The target is archemetzincin, from Archaea.

Target sequence: MKVFIISLGSVDSVVLENLAEDLKKVLKIDVSIPGSIILPEKAYSPEREQYSGDFILKYLNRIILSENGKLLGVTEEDLYAKGLNFIFGIAQISGRHAVISLSRLKGKMRERVLKEAVHELGHTFGLLHCKNKSCVMSFSNNLAEVDAKSSDFCSEHDFLM

Starting binder sequence: GPKISEETRQKVKEIFEDVFGDDMEEVLNQLDEDEAHDLLGEAYNRLEELAEEANPEDREKIYEYQGDLVDIMSEVYNRFHGAGWMIQ

A model of the two together, with the target as the first chain:
């Protein structure tokens, strides 16, 4: 199983390289950064100054990869989903695609980005939200909740075993 | 885990009753996708306001209700699009 990290718009390459290194260690899988795409103009809401997460997640279907794997889109732009003021990420449950935003993760960037990436990739492996607040699959509404959880799965969600 | 105070529990109940009436599932099943997400978003935002004023233990429980609402938003999406997406 392999993960492809695709930047959506301009993204700091150091952030992507650190994320790839950290994902390899946590998930024990191969990770590559094959390139970038331009964020679709139709996903942008001028009123919100945000991109629609579900539009972008669907948009990733156009990307053809050299082999089977998970595709993790990473953007520095802020994301929303209908009904919410913002989201950290969105993923296909038991699917191939996930998207995360770096926009609100500043301060403890490397740790927060890793937790969000592992969380959304967990959804692509079929994992749902966990009630154990220390599990990476626990729902996070804000940075305090992100910082309080681990980058690891709890025993009930450890599909790598 | 954290226990919610009776005062905060009653305020949460009032928010859900005010937004969804007596039967949230029945109301949501009669709405289109945009209307359902707008209504779920209203409940979410009211819970956010309540959480801002709550003590830490109550706040944690309010966040759990917000997580439940986001799960329902994902279920609504799946109903209308035939795909399983997880928001957050």

All structures and effects of sequence changes described here are computational predictions, not measurements.

Trial 1 is Met86→Ala, in the binder's short C-terminal strand. Met86 pairs its backbone with target Ala91 and packs against Ile93, His123, Leu128 and His129. Next to the starting design, the variant is predicted to bind about equally well, so the start remains the incumbent. Alanine loses Leu128 and His129 but keeps the other contacts, suggesting that the backbone pairing matters more than methionine's reach.

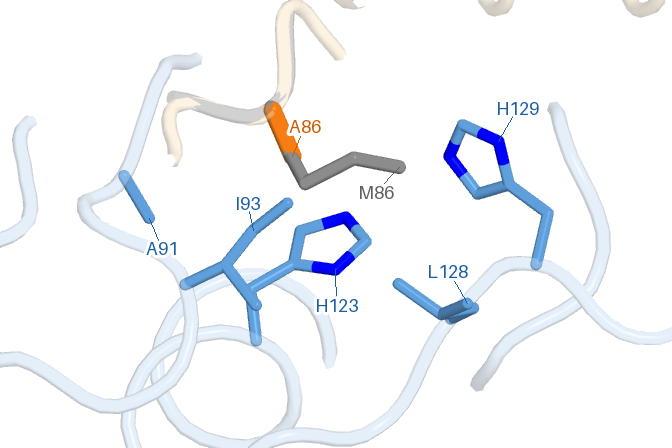
Met86→Ala near target Ala91, Ile93 and His123, with the old side chain gray, the new one orange and target residues blue. These views use one predicted model apiece and draw its polar contacts as dashes; the discussion ignores those that don't recur across predictions.

Trial 2 combines His81→Trp/Met86→Leu. His81, in binder helix 4, only grazes target Lys58, while Met86 makes the strand contacts just described. Against the incumbent, the pair likely loses on binding and is dropped. Tryptophan packs on Lys58, leucine keeps methionine's partners except His129, and binder Gln88 loses a hydrogen bond to target Gly89. Alanine gave up His129 without penalty, so that loss is an unlikely explanation, and neither mutation can be blamed alone.

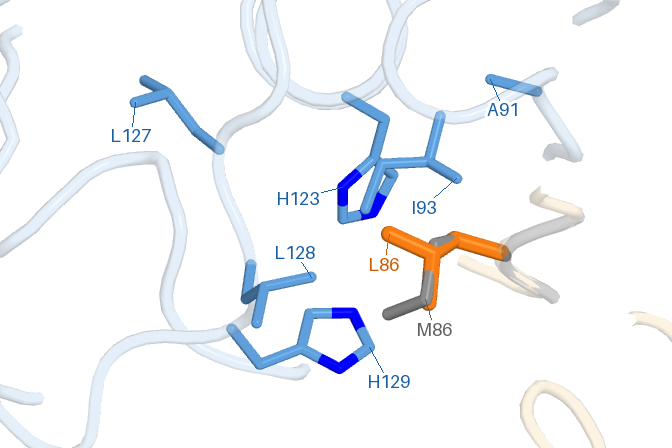
Met86→Leu beside target Ala91, Ile93, His123, Leu128 and His129.

Trial 3 is Asp34→Ser/Gln88→Arg. Asp34, in helix 3, forms a salt bridge with target Lys82. Gln88, the binder's C-terminal residue, packs on target Ile87, Phe88 and Phe139, hydrogen-bonds to the backbone of Phe88 and Gly89, and bonds through its own backbone to Gly89, His119 and His129. With both mutations, the complex is expected to form far less readily, and they are discarded. No reliable binding arrangement emerges. The missing salt bridge, a long cation in a closely surrounded site, or both could be responsible.

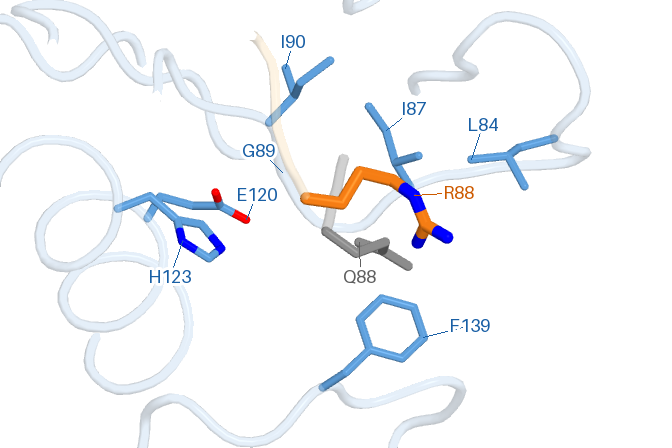
Gln88→Arg among target Ile87, Gly89, Glu120, His123 and Phe139.

Trial 4 makes Gln88→Glu alone, changing the amide that bonds to target Phe88 and Gly89. Next to the incumbent, this variant is predicted to bind far worse and is rejected. Its placement on the target is again uncertain. Glutamate has nearly glutamine's shape, but its negatively charged side chain cannot donate hydrogen bonds, so the site probably favors a neutral donor.

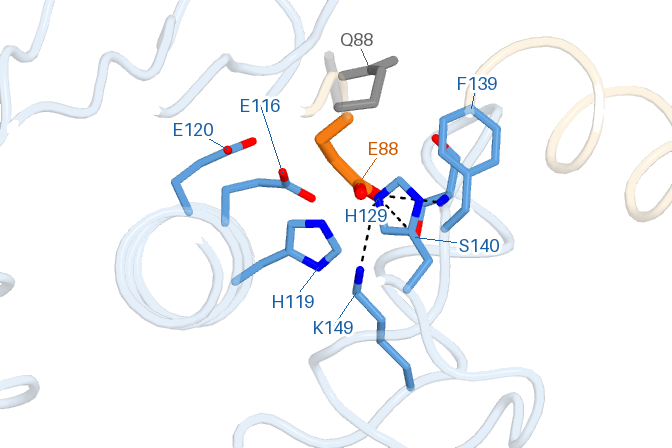
Gln88→Glu with target Glu116, His119, Glu120, His129 and Phe139.

Trial 5 is Glu60→Ser, in helix 4, where the glutamate rests against target Lys133. Against the incumbent, the mutation likely wins on binding and is carried forward. Residue 60 now hydrogen-bonds to Lys133 through its backbone. A shorter side chain may give the lysine better access to the main chain.

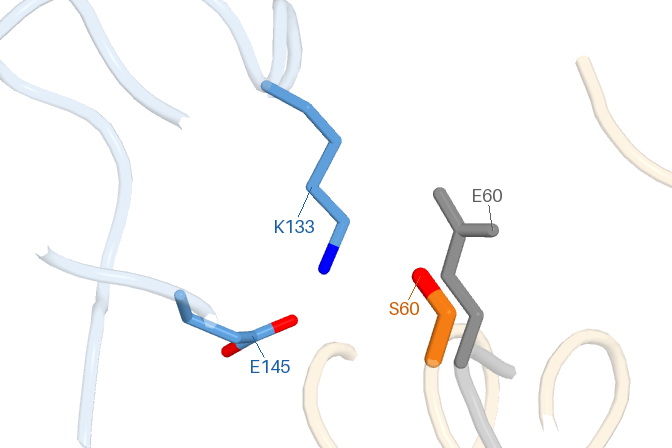
Glu60→Ser near target Lys133 and Glu145.

Trial 6 joins His37→Glu/Met86→Asp. His37, in helix 3, packs on target Lys82, and Met86 lies against Ile93, His123, Leu128 and His129. If the binder takes both mutations, the complex is expected to form far less readily, so neither is kept. Glu37 gains a salt bridge to Lys82, and Asp86 keeps much the same contacts as alanine did, but binder Gln88 loses its packing on target Ile87 and Phe88. Placing a charge against nonpolar Ile93 is a plausible cost, although the two mutations are not tested separately.

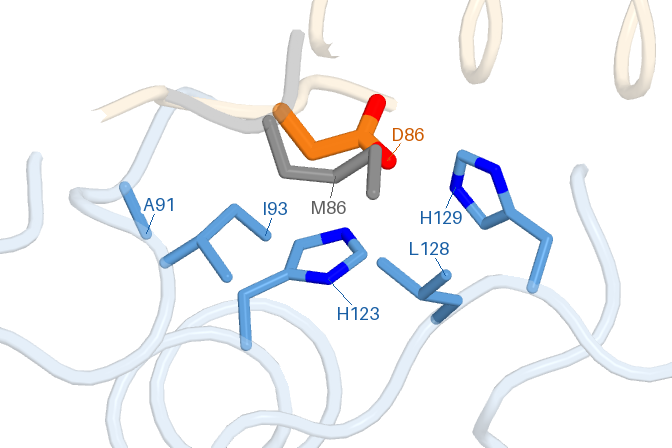
Met86→Asp beside target Ala91, Ile93 and His123.

Trial 7 is Gln88→His, replacing the side chain that lies against target Ile87, Phe88 and Phe139. Next to the incumbent, the variant is predicted to bind worse and is set aside. Histidine still touches Phe139 and reaches Glu116, His119 and Ser140, but its backbone no longer bonds to His119 or His129. Elsewhere, binder Asp38 replaces Asp34 as the partner of target Lys82. The ring seems to reposition the terminus, and its new contacts apparently do not make up for the old ones.

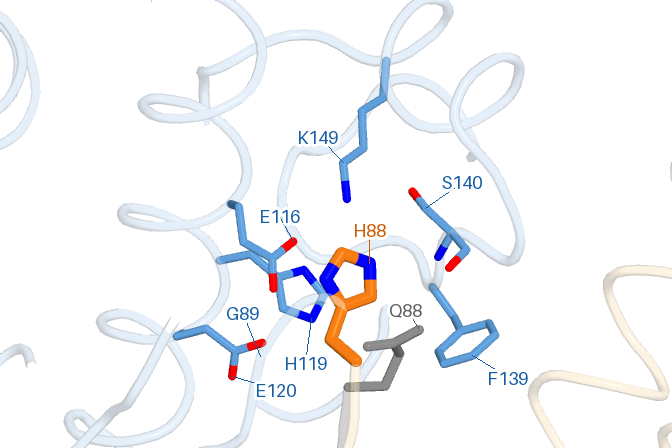
Gln88→His among target Gly89, Glu116, His119, Phe139 and Ser140.

Trial 8 is Gly67→Leu, at a point where helix 4 just brushes target Phe139. Against the incumbent, it likely loses on binding by a wide margin and is discarded. The prediction yields no dependable complex. Glycine probably lets the helix lie close to the target, leaving too little room for a branched side chain.

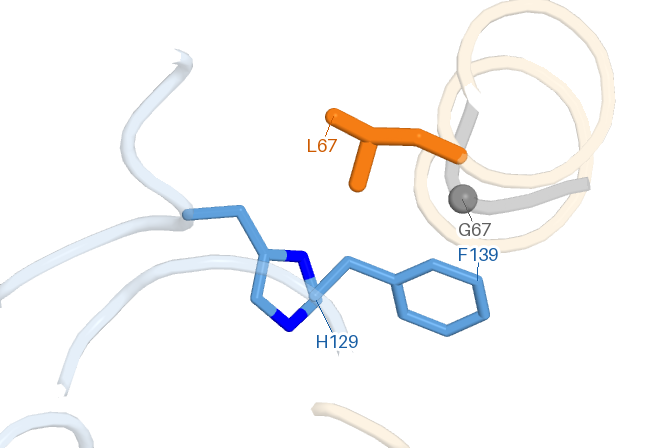
Gly67→Leu facing target His129 and Phe139.

Trial 9 makes Gly67→Met at the same glycine beside target Phe139. With this mutation, the complex is expected to form less readily, and glycine stays. Methionine packs on target His129, Lys131 and Phe139, but binder Tyr63 loses its packing on Asn142, Glu64 leaves Lys133, and Gln66 loses its hydrogen bond to Asn141. A flexible chain may fit more easily than leucine while still displacing its neighbors along the helix.

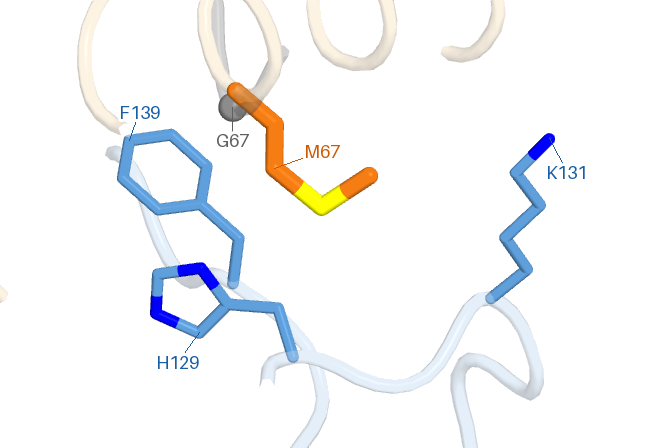
Gly67→Met with target His129, Lys131 and Phe139.

Trial 10 is Met73→Phe, farther along helix 4, where methionine packs on target Leu84. Next to the incumbent, the variant is predicted to bind worse and is not retained. Phenylalanine loses Leu84 and only skims Lys82. Hydrophobicity alone seems insufficient, perhaps because the rigid ring cannot follow this target loop as methionine does.

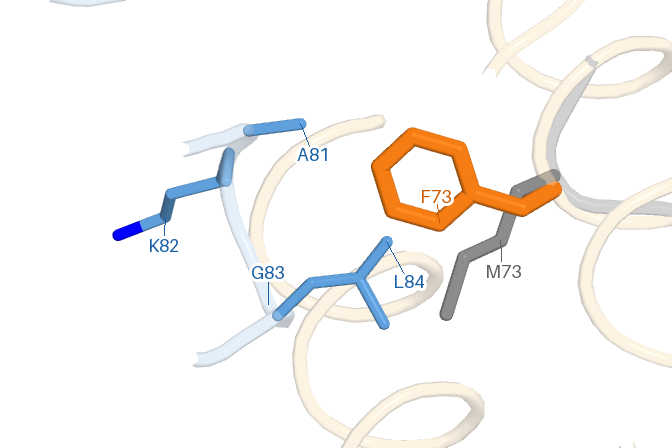
Met73→Phe beside target Lys82, Gly83 and Leu84.

Trial 11 combines Glu64→Asp/Gly84→Asp. Glu64, in helix 4, rests on target Lys133, and Gly84, in the loop before the binder's strand, shares a backbone hydrogen bond with target Ile93. Against the incumbent, the pair likely wins on binding, and both join Ser60 in the design. Asp64 forms a salt bridge with Lys133, while Asp84 keeps the backbone bond and adds packing on Ile93. The shorter acid at 64 may be better placed for the lysine, but the gain cannot be assigned to either mutation.

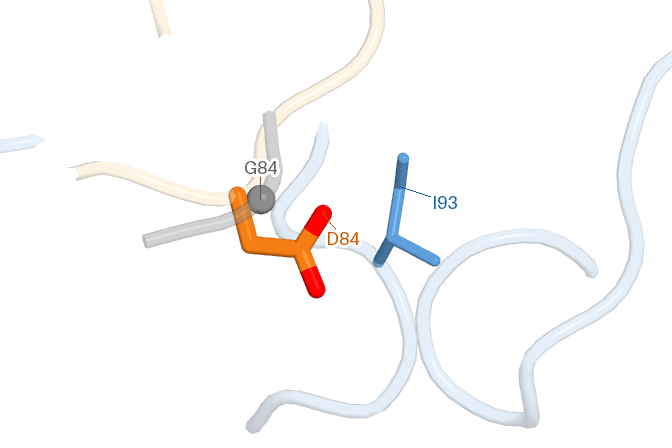
Gly84→Asp next to target Ile93.

Trial 12 is Ser60→Asp, at the residue whose backbone bonds to target Lys133. If the binder takes this mutation, the complex is expected to form about as readily, so serine remains. Aspartate keeps the backbone bond and adds no salt bridge. The earlier gain over glutamate therefore probably reflects a shorter side chain more than the removal of charge.

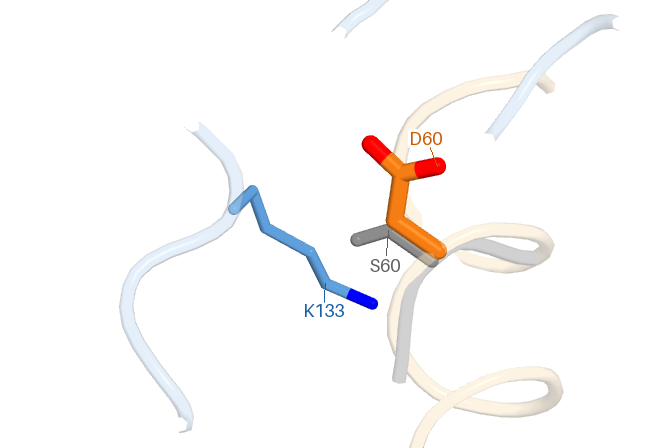
Ser60→Asp next to target Lys133.

Trial 13 is Met73→Glu, where the incumbent's methionine packs on target Gly83 and Leu84. Next to the incumbent, the variant is predicted to bind worse and is dropped. Glutamate makes only glancing contact with Lys82 and Gly83 and forms no salt bridge. Like phenylalanine, it loses Leu84, suggesting that this position needs a side chain that is both nonpolar and flexible.

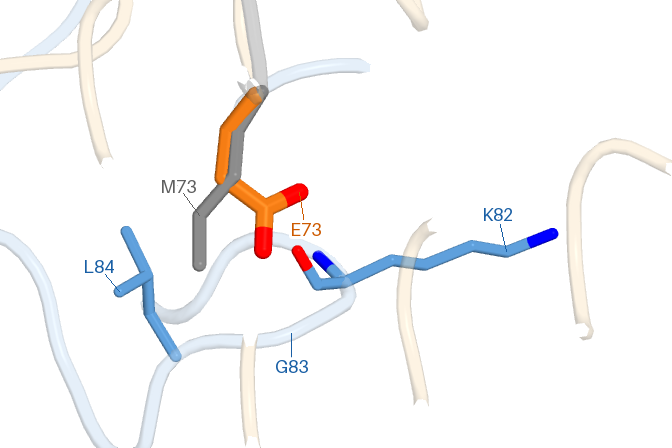
Met73→Glu beside target Lys82, Gly83 and Leu84.

Trial 14 is Trp85→Ile, in the binder's strand, where tryptophan covers target Asp54, Leu57 and Gln92. Against the incumbent, the mutation likely wins on binding and is adopted. Isoleucine keeps Leu57 and Gln92, adds Ile90 and leaves Asp54, which now hydrogen-bonds to binder Tyr77. A β-branched residue suits a strand, and removing the large indole may let the tyrosine engage the aspartate.

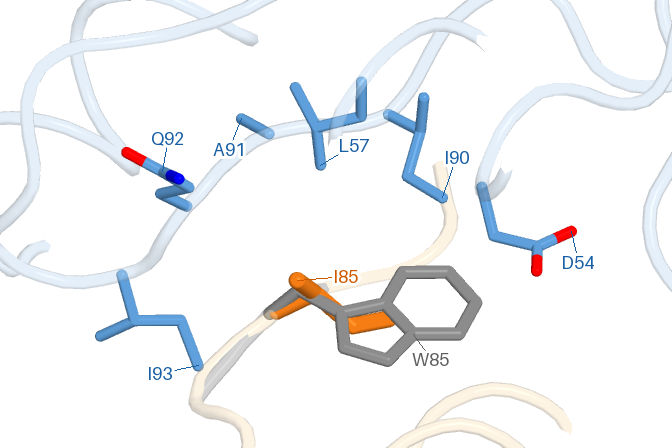
Trp85→Ile among target Asp54, Leu57, Ile90 and Gln92.

Trial 15 is Tyr77→Ala, removing the helix 4 side chain that packs on and hydrogen-bonds to target Asp54. With this mutation, the complex is expected to form less readily, and tyrosine is retained. Alanine makes no persistent target contact, and binder Ile85 loses its packing on Ile90 and Gln92. Tyr77 thus appears both to hold Asp54 and to help seat the strand.

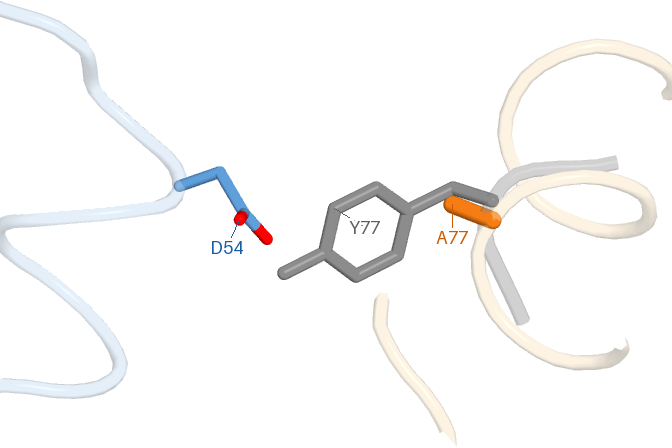
Tyr77→Ala opposite target Asp54.

Trial 16 is Gln88→Asn. In the incumbent, glutamine packs on target Ile87 and Phe139 and hydrogen-bonds to Phe88, Gly89, His119 and His129. Next to the incumbent, the variant is predicted to bind about equally well, so glutamine stays. Asparagine reproduces these contacts, suggesting that the neutral amide matters more than its exact reach.

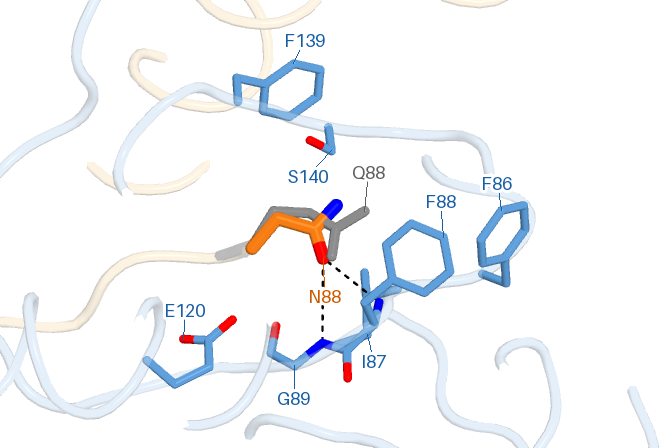
Gln88→Asn among target Ile87, Phe88, Gly89 and Phe139.

The best design overall comes from trial 14 and carries Glu60→Ser/Glu64→Asp/Gly84→Asp/Trp85→Ile. It is predicted to bind far better than the start, with a confidently modelled interface.

Final binder sequence: GPKISEETRQKVKEIFEDVFGDDMEEVLNQLDEDEAHDLLGEAYNRLEELAEEANPEDRSKIYDYQGDLVDIMSEVYNRFHGADIMIQ

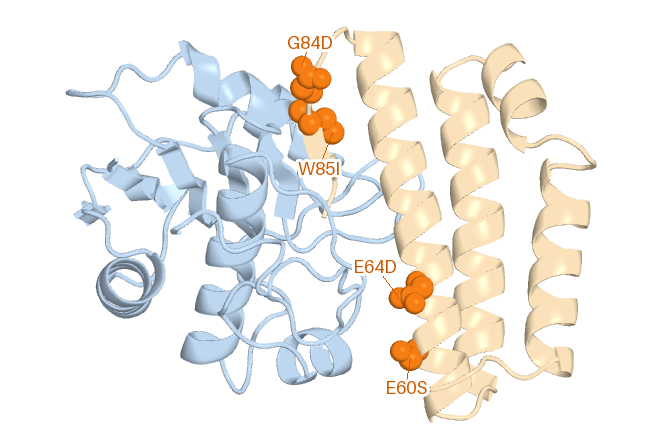
The whole final complex, with the target pale blue, the binder pale orange and side chains that differ from the start shown as orange spheres.

For this target, the predictions favor a C-terminal segment whose backbone pairs with target Gly89, Ala91 and Ile93. It should end in a neutral amide, glutamine or asparagine, at binder position 88, where glutamate and histidine fare worse. Position 85 prefers isoleucine to tryptophan against target Leu57 and Ile90, supported by binder Tyr77 on target Asp54. Position 86 accepts methionine or alanine, while leucine and aspartate appear only in unfavorable pairs.

Along helix 4, the predictions favor glycine at 67 opposite target Phe139, methionine at 73 against target Leu84, and a short side chain at 60 near target Lys133. Aspartates at 64 and 84 are favored as a pair. Other contacts persist without being tested individually: binder Asp34 and His37 with target Lys82, Tyr44 and Gln66 with Asn141, Tyr63 with Asn142, Asp68 with Lys131, Val70 with Leu84 and Phe139, and Asp71 with His129. The main things to avoid are bulk at 67, a ring or an acid at 73 or 88, and removal of the tyrosine at 77.